# Editing an antibody against a 2Fe-2S ferredoxin-type protein

The target is a bacterial 2Fe-2S ferredoxin-type domain-containing protein.

Target sequence: MKLNVVDRDGQTHELEVPAQGSLMEALRDPDYGLAAACGGMCSCATCHVYVAPEWIDRVPDRQSDEHELLTELEFAQKHSRLSCQIPLGAHLDGLQLTLAPEE

Starting antibody Fv, numbered sequentially along each chain: VH: QVELVQSGAEVKKPGESLKISCKGSGYTYKSYVDGWVRQAPGKGLEWMGEIDFGNGQTEYSPSFQGQVTISADKSISTAYLQWSSLKASDTAMYYCARGNVVEDYYTYWGQGTLVTVSS VL: DIALTQPASVSGSPGQSITISCTGTSSDLTDKSKVSWYQQHPGKAPKLMIYENSKRPSGVSNRFSGSKSGNTASLTISGLQAEDEADYYCSSYISRTGYWVFGGGTKLTVL

Co-folded model of the target and the binder:
Amino acid sequence: MKLNVVDRDGQTHELEVPAQGSLMEALRDPDYGLAAACGGMCSCATCHVYVAPEWIDRVPDRQSDEHELLTELEFAQKHSRLSCQIPLGAHLDGLQLTLAPEE
Amino acid sequence: QVELVQSGAEVKKPGESLKISCKGSGYTYKSYVDGWVRQAPGKGLEWMGEIDFGNGQTEYSPSFQGQVTISADKSISTAYLQWSSLKASDTAMYYCARGNVVEDYYTYWGQGTLVTVSS
Amino acid sequence: DIALTQPASVSGSPGQSITISCTGTSSDLTDKSKVSWYQQHPGKAPKLMIYENSKRPSGVSNRFSGSKSGNTASLTISGLQAEDEADYYCSSYISRTGYWVFGGGTKLTVL
Repeated sequence: MKLNVVDRDGQTHELEVPAQGSLMEALRDPDYGLAAACGGMCSCATCHVYVAPEWIDRVPDRQSDEHELLTELEFAQKHSRLSCQIPLGAHLDGLQLTLAPEE
Repeated sequence: QVELVQSGAEVKKPGESLKISCKGSGYTYKSYVDGWVRQAPGKGLEWMGEIDFGNGQTEYSPSFQGQVTISADKSISTAYLQWSSLKASDTAMYYCARGNVVEDYYTYWGQGTLVTVSS
Repeated sequence: DIALTQPASVSGSPGQSITISCTGTSSDLTDKSKVSWYQQHPGKAPKLMIYENSKRPSGVSNRFSGSKSGNTASLTISGLQAEDEADYYCSSYISRTGYWVFGGGTKLTVL
């Protein structure tokens, strides 16, 4: 599946990743992800992303634990998600996202 | 606990400019928005727009887009609402409200600023 | 054209329960939508009473409860007291447009 990612320097990347696992796993994988974008060792809180508005309804809703974590982040925005909370699949082919600044 | 203190009441004439303020004090969220809400005399609440203090991005209600300017100075925790040319129909109470950027509600409200525009 | 429809007024006697409705279209109030409710006494700023459809902020009496089913949110006030006489507004963030909307408001009279 394709991911369209804007990195922390504003550079656009089109990635080809397996349509399985979490978005965090895809972003940090050295074979096809942007491992340096997550600091090499990303946790759910450190791999925070902004999902493009047209894709928000295709991802699962925030669970309460994710919501609570997001309220404590300095760089949170309205469409902030933790990348570990987004399972990949064919329904997300072409997903557009931006990596949030490091906390 | 956040306290929002708004600037004092204004009496203006049509065509004059105006900038009112809403200053937050006490603890606040790391990432927050301030919204502006109009209430005409005897009428309901109307959302005008909001500003994200983290990135300076604004959102406006279609009814108010191009009619007002919302701005902020994060260093003093202050949001502003500004008109370049007031109309008599701008006579209203104006509230500011603050919420966390990821939440779908406003937790803290200012006391209101009454703006009266008459010839 | 986004609107949340509330009754203009409701009334009840002390000790009774009342419910205020807030109805939107299926595109404006979806299953994912979260409704908040604000109380406003005359000459005072609004106060948050309910958030995320049914949650109460600290300091709000458990006489206030909220729910949402389909396109309709409801605020229920049990054990009505004279101090509950106020205007009540529902509100929601409309994700398809990126902006907030308030309902038209409901005047509650306690007699």

Every structure and outcome here is computed, and none has been measured.

## The CDR3 loops

The first mutant carries VH Val101→Gln and VH Val102→Ser in CDR-H3, and it ranks lower than the starting design, which stays the parent. VH Gln101 finds hydrogen bonds to the target's backbone, but VH Ser102 gives up valine's packing against target Arg62, Leu70 and Thr71. The new polar contacts apparently cannot repay the lost nonpolar ones.

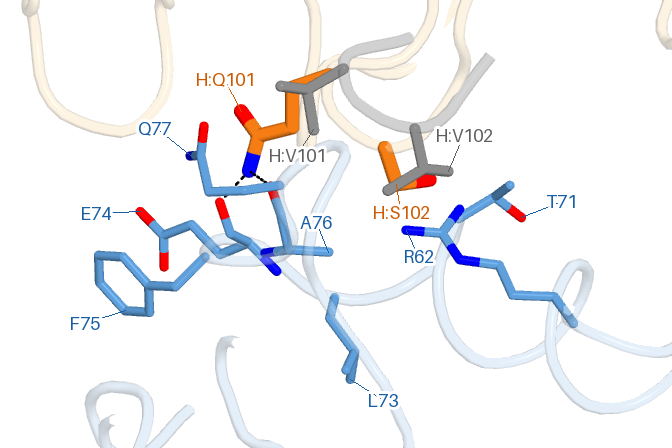
VH Val101→Gln and Val102→Ser near target Arg62, Glu74 and Ala76, with old side chains gray, new ones orange and target residues blue. Each close-up shows one of several predicted models, with close polar atoms joined by dashes; the discussion ignores those that don't recur across predictions.

In CDR-L3, VL Ser95→Asn with VL Arg96→Ile outperforms the parent in silico, and both edits are kept. Neither old residue holds a steady contact. Now VL Asn95 rests against target Ile56 and hydrogen-bonds to Asp57 and His79, while VL Ile96 lies against target Glu54. An amide can both donate and accept hydrogen bonds, which may suit this polar patch, though the credit belongs to the pair.

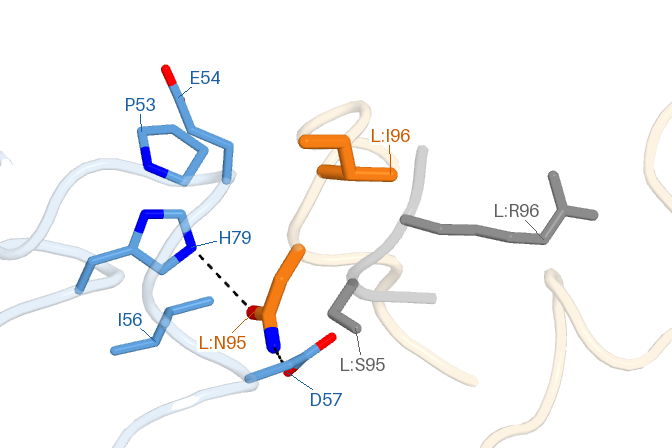
VL Ser95→Asn and Arg96→Ile beside target Glu54, Ile56, Asp57 and His79.

VH Val101→Leu alone is computed to be unfavorable. Leucine meets the same target residues, Ala76, Gln77 and Lys78, but its neighbors suffer: VH Asn100 loses its hydrogen bond to target Thr71, and VH Val102 its packing there. The longer side chain probably nudges the loop out of place.

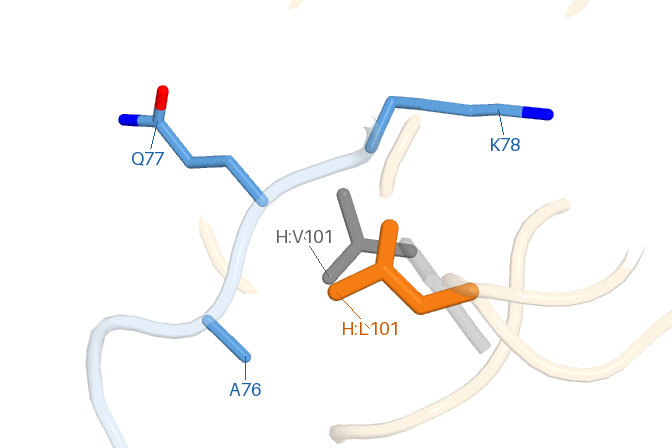
VH Val101→Leu with target Ala76, Gln77 and Lys78.

Pairing VH Asn55→Thr in CDR-H2 with VH Val102→Arg ranks far lower, and the complex cannot be modelled reliably. In the parent, VH Asn55 only grazes target Gln77, whereas VH Val102 sits against target Arg62. A long, positive side chain beside that arginine is the likelier problem.

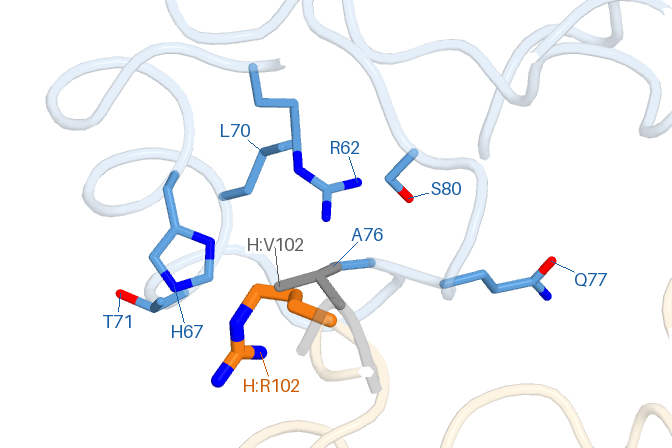
VH Val102→Arg among target Arg62, His67, Leu70 and Thr71.

The calculation disfavors VH Val101→Ala with VL Tyr93→Gln. VH Ala101 makes a main-chain hydrogen bond with target Lys78 but loses valine's packing along Ala76 to Lys78. VL Gln93 still touches that lysine, yet the lysine's salt bridge to VH Glu50 disappears. Smaller side chains may leave this stretch poorly supported.

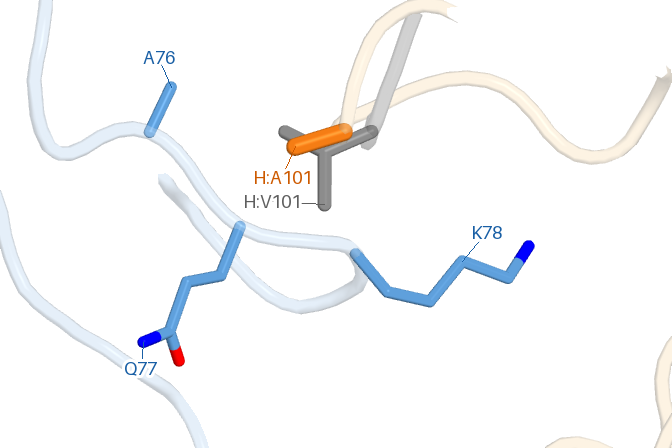
VH Val101→Ala next to target Ala76, Gln77 and Lys78.

With VH Val102→Tyr and VL Trp100→Tyr, the antibody is predicted to bind much more weakly. No dependable binding geometry emerges. The parent's VL Trp100 only brushes target Lys78, so a reasonable guess is that an aromatic ring overfills valine's place by target Leu70 and Thr71.

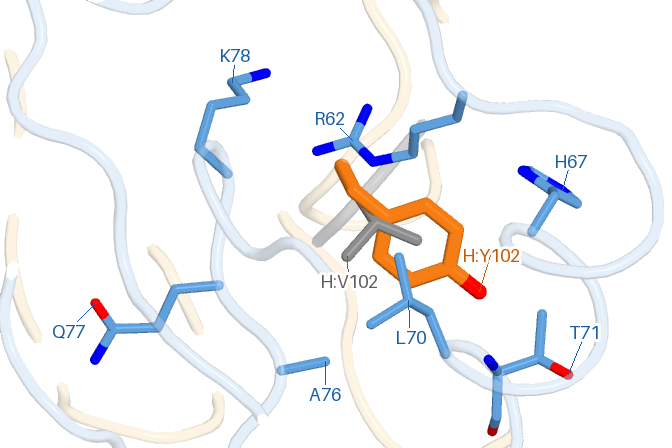
VH Val102→Tyr with target Arg62, Leu70, Thr71 and Lys78.

## The CDR1 loops and their neighbors

VH Asn100→Thr with VL Lys32→Tyr underperforms badly in silico. VH Thr100 stays against target Thr71 but lacks asparagine's hydrogen bond to its backbone. VL Tyr32 still touches target Asp57, without lysine's salt bridge to Asp61 or hydrogen bond to the Val59 backbone. This acidic patch plausibly prefers a positive partner.

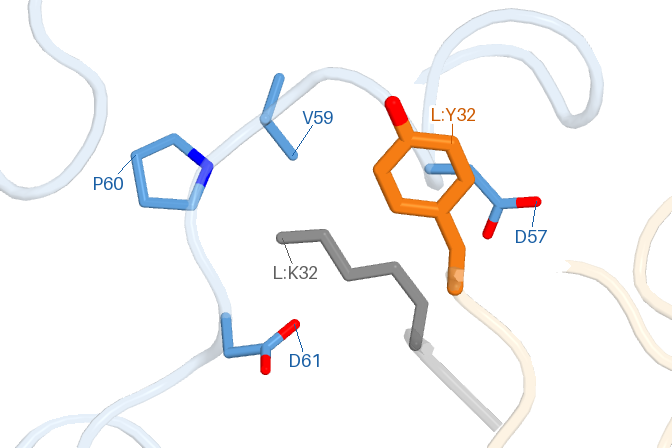
VL Lys32→Tyr near target Asp57, Val59 and Asp61.

The next mutant, VH Ser31→Phe with VH Glu103→Tyr, is strongly disfavored by the calculation. Serine hydrogen-bonds to the backbone of target Leu73 and Glu74, while phenylalanine, having no hydroxyl, merely leans on them. VH position 103 remains peripheral. VL Asn95 also loses its hydrogen bonds, suggesting a disturbance that spreads across the interface.

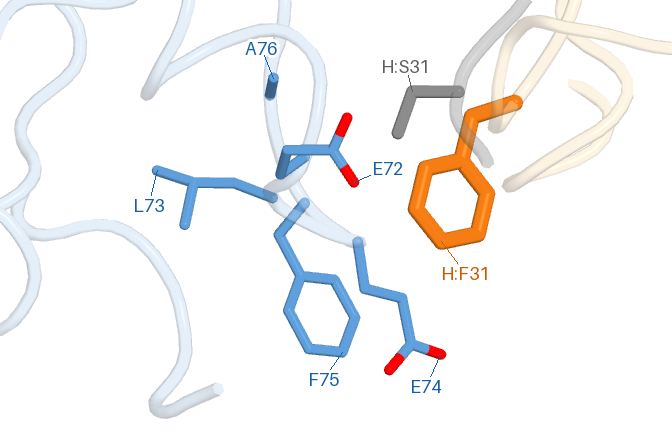
VH Ser31→Phe beside target Leu73, Glu74 and Ala76.

Combining VH Ser31→Lys, VH Glu50→Gln, VH Val102→Gln and VL Asn95→Val ranks far lower, leaving the antibody's placement uncertain. The edits remove hydrogen-bonding groups, a nonpolar contact and the charge that pairs with target Lys78, so no single one can be blamed.

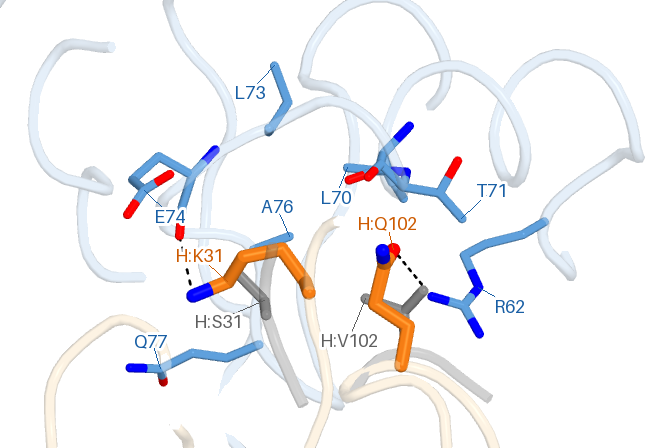
VH Val102→Gln and Ser31→Lys with target Arg62, Leu70, Leu73 and Glu74.

VL Lys32→Arg alone is predicted to bind more tightly, and this mutant becomes the parent. Arginine preserves lysine's contacts, including the salt bridge to target Asp61, and adds packing against Asp61 and a hydrogen bond to the Asp57 backbone. Its broad guanidinium group likely helps by offering more hydrogen-bond donors with the same charge.

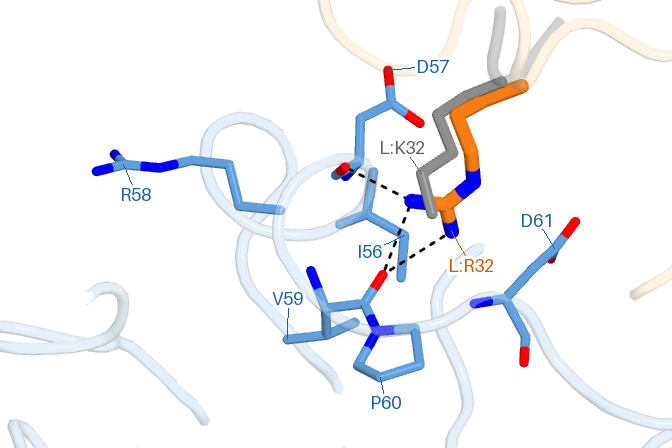
VL Lys32→Arg near target Asp57, Val59 and Asp61.

VH Val101→Gly together with VL Arg32→Lys is computed to be unfavorable. Lysine surrenders arginine's extra contacts. Glycine, like alanine earlier, makes a main-chain hydrogen bond with target Lys78 but lacks valine's packing. Since lysine already ranks below arginine here, glycine's own cost is unclear.

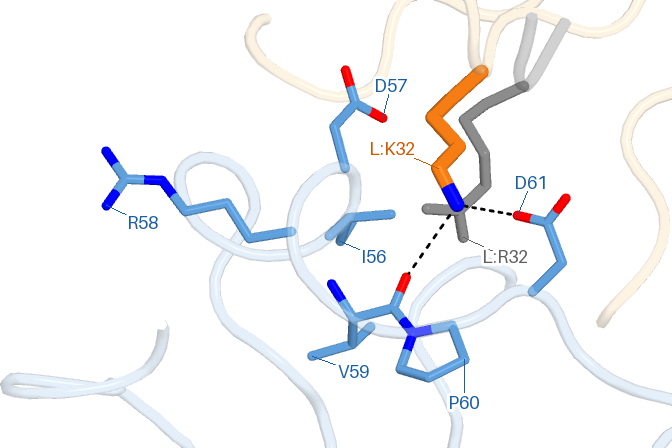
VL Arg32→Lys alongside target Asp57, Val59 and Asp61.

A mutant with VH Val101→Asp, VH Val102→Ile, VL Arg32→Ala and VL Tyr93→Glu ranks far below the parent. There is no trustworthy structure to inspect. Plausible costs are placing carboxylates where valine and tyrosine packed around target Lys78, and removing the positive charge facing target Asp61.

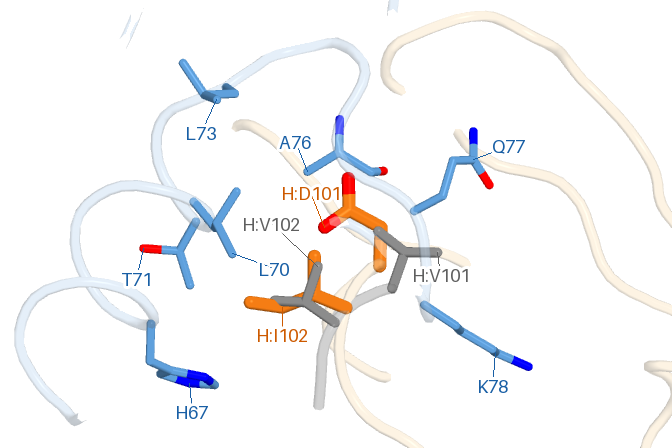
VH Val101→Asp and Val102→Ile among target Leu70, Thr71, Ala76 and Lys78.

On its own, VH Ser31→His underperforms in silico. Histidine still hydrogen-bonds to the target's backbone, but at Glu74 and Ala76 instead of Leu73 and Glu74. Serine's short reach seems a better match for this loop than a ring.

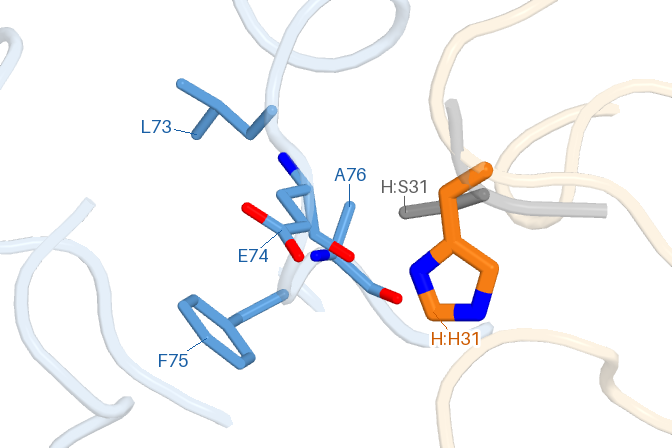
VH Ser31→His beside target Leu73, Glu74 and Ala76.

## The light-chain rim and the heavy-chain center

VL Ile96→Leu ranks about level with the parent, so isoleucine stays. Both isomers lie against target Glu54, and this contact appears indifferent to where the side chain branches.

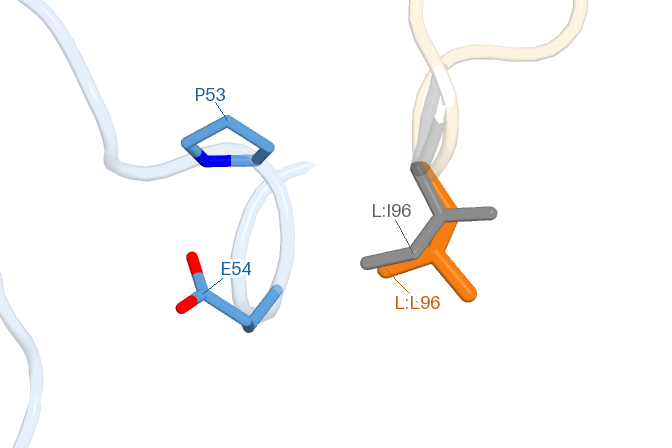
VL Ile96→Leu with target Pro53 and Glu54.

The calculation strongly disfavors the set VH Ser31→Glu, VH Asn100→Ser, VL Arg32→His and VL Ile96→Phe, and settles on no clear binding mode. Judging from the parent, the glutamate would sit near target Glu74, a like charge, and a mostly neutral histidine would be a poor partner for target Asp61.

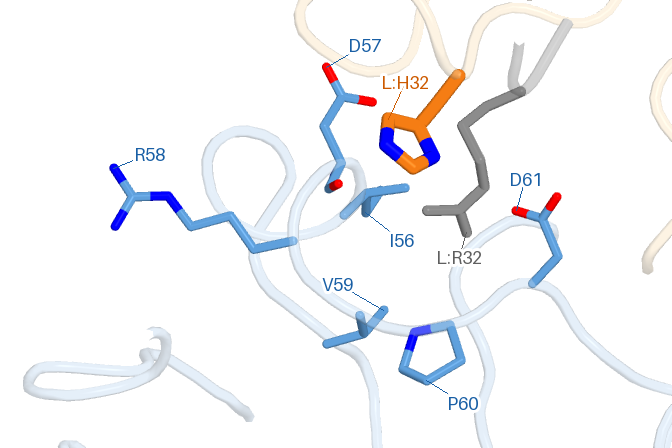
VL Arg32→His near target Asp57, Val59 and Asp61.

Together, VH Val33→Thr, VH Val102→Asp, VL Arg32→Glu and VL Trp100→Arg are computed to be highly unfavorable. The pose is again unreliable, but charge offers possible reasons. The edits would put an acid by target Leu70, another by Asp57 and Asp61, and a positive group near Lys78.

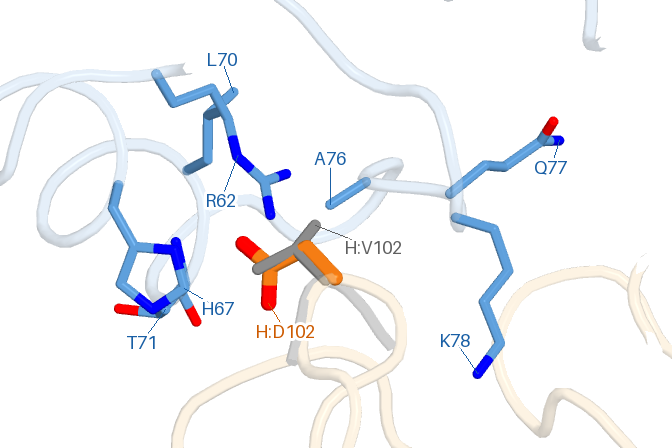
VH Val102→Asp, with the mutant overlaid on the parent's pose, near target Arg62, Leu70 and Thr71.

With VH Glu50→Arg, VL Arg32→Leu, VL Tyr93→Pro and VL Ile96→Val, binding is predicted to be far weaker. VH Arg50 puts a like charge close to target Lys78, where there was a salt bridge. VL Leu32 and VL Pro93 make no lasting contact, and VL Val96 only skims target Asp57. Repulsion and the loss of light-chain contacts probably both contribute.

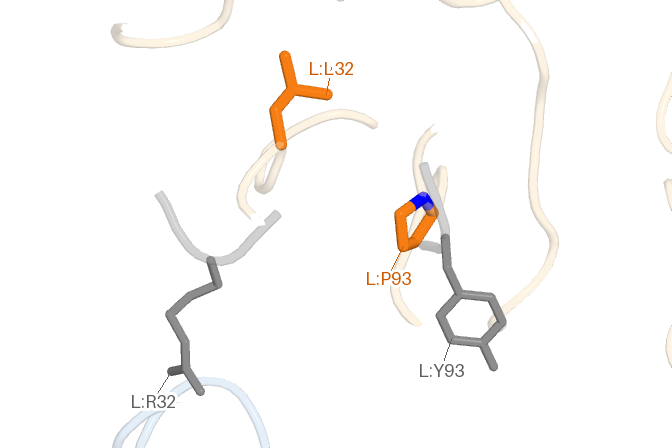
VL Arg32→Leu and Tyr93→Pro, with the parent overlaid on the mutant's pose and no target residue near enough to draw.

The combination of VH Lys30→Pro, VH Val102→Ile, VH Glu103→Asp and VL Ser33→Ala ranks higher and is carried forward whole. VH Pro30 settles against target Glu72, Leu73 and Glu74, which lysine hardly reached. VH Ile102 keeps valine's contacts and extends to target His67, to which VH Asp103 now hydrogen-bonds. VL position 33 stays out of contact, and VH Asn100 loses its hydrogen bond to target Thr71. Closer packing along this helix and loop may explain the gain, though no edit is isolated. VH Ile102 also appeared in a strongly disfavored mutant, a reminder that a group's outcome is no verdict on each member.

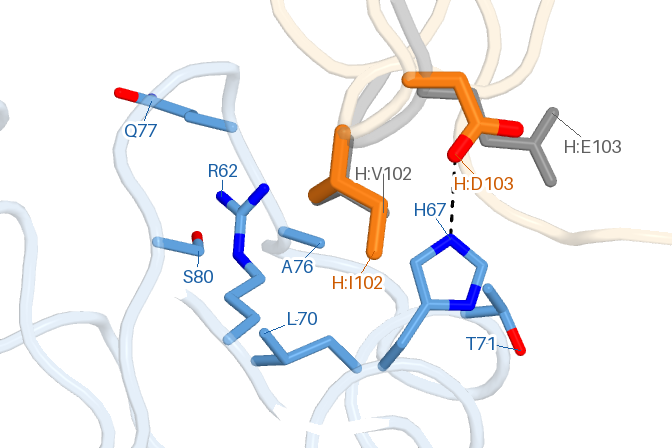
VH Val102→Ile and Glu103→Asp with target Arg62, His67, Leu70 and Thr71.

## The whole interface

That last mutant is the best design overall, ranking far above the start. It carries VH Pro30, Ile102 and Asp103, with VL Arg32, Ala33, Asn95 and Ile96, and its interface is predicted with confidence.

Final sequence: VH: QVELVQSGAEVKKPGESLKISCKGSGYTYPSYVDGWVRQAPGKGLEWMGEIDFGNGQTEYSPSFQGQVTISADKSISTAYLQWSSLKASDTAMYYCARGNVIDDYYTYWGQGTLVTVSS VL: DIALTQPASVSGSPGQSITISCTGTSSDLTDRAKVSWYQQHPGKAPKLMIYENSKRPSGVSNRFSGSKSGNTASLTISGLQAEDEADYYCSSYINITGYWVFGGGTKLTVL

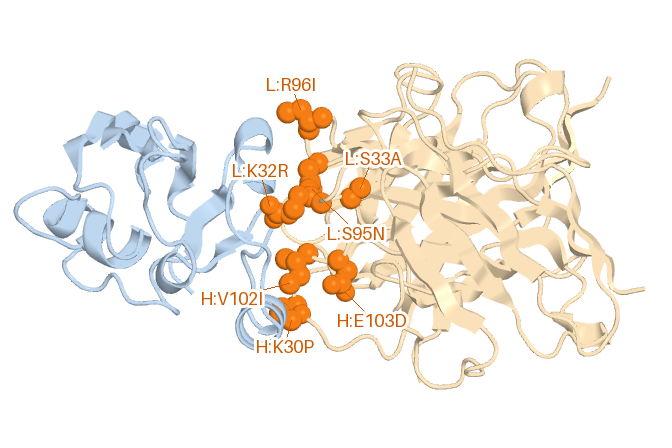
The final complex, with the target pale blue, the antibody pale orange and side chains that differ from the start as orange spheres.

In CDR-H3, the predictions favor compact, branched, nonpolar side chains: valine at VH 101 against target Ala76 to Lys78, and valine or isoleucine at VH 102 against target Arg62, Leu70 and Thr71. Target Lys78 is best served by an acid at VH 50 and packing from VL Tyr93. A small hydrogen-bonding serine is preferred at VH 31, while VH Pro30 and Asp103 are supported only as part of a group.

On the light chain, the predictions favor a positive residue at VL 32 facing target Asp57 and Asp61, with arginine ahead of lysine. In the final model that arginine hydrogen-bonds to the target's backbone, and VL Lys34 supplies the salt bridge to Asp61. Asparagine at VL 95 does well alongside isoleucine or leucine at VL 96.

The clearest things to avoid are leucine at VH 101 and histidine at VH 31, each disfavored alone. Mutants with several edits also argue against polar, charged or aromatic residues at VH 102, tiny or polar ones at VH 101, and removing or reversing the charge at VH 50 or VL 32.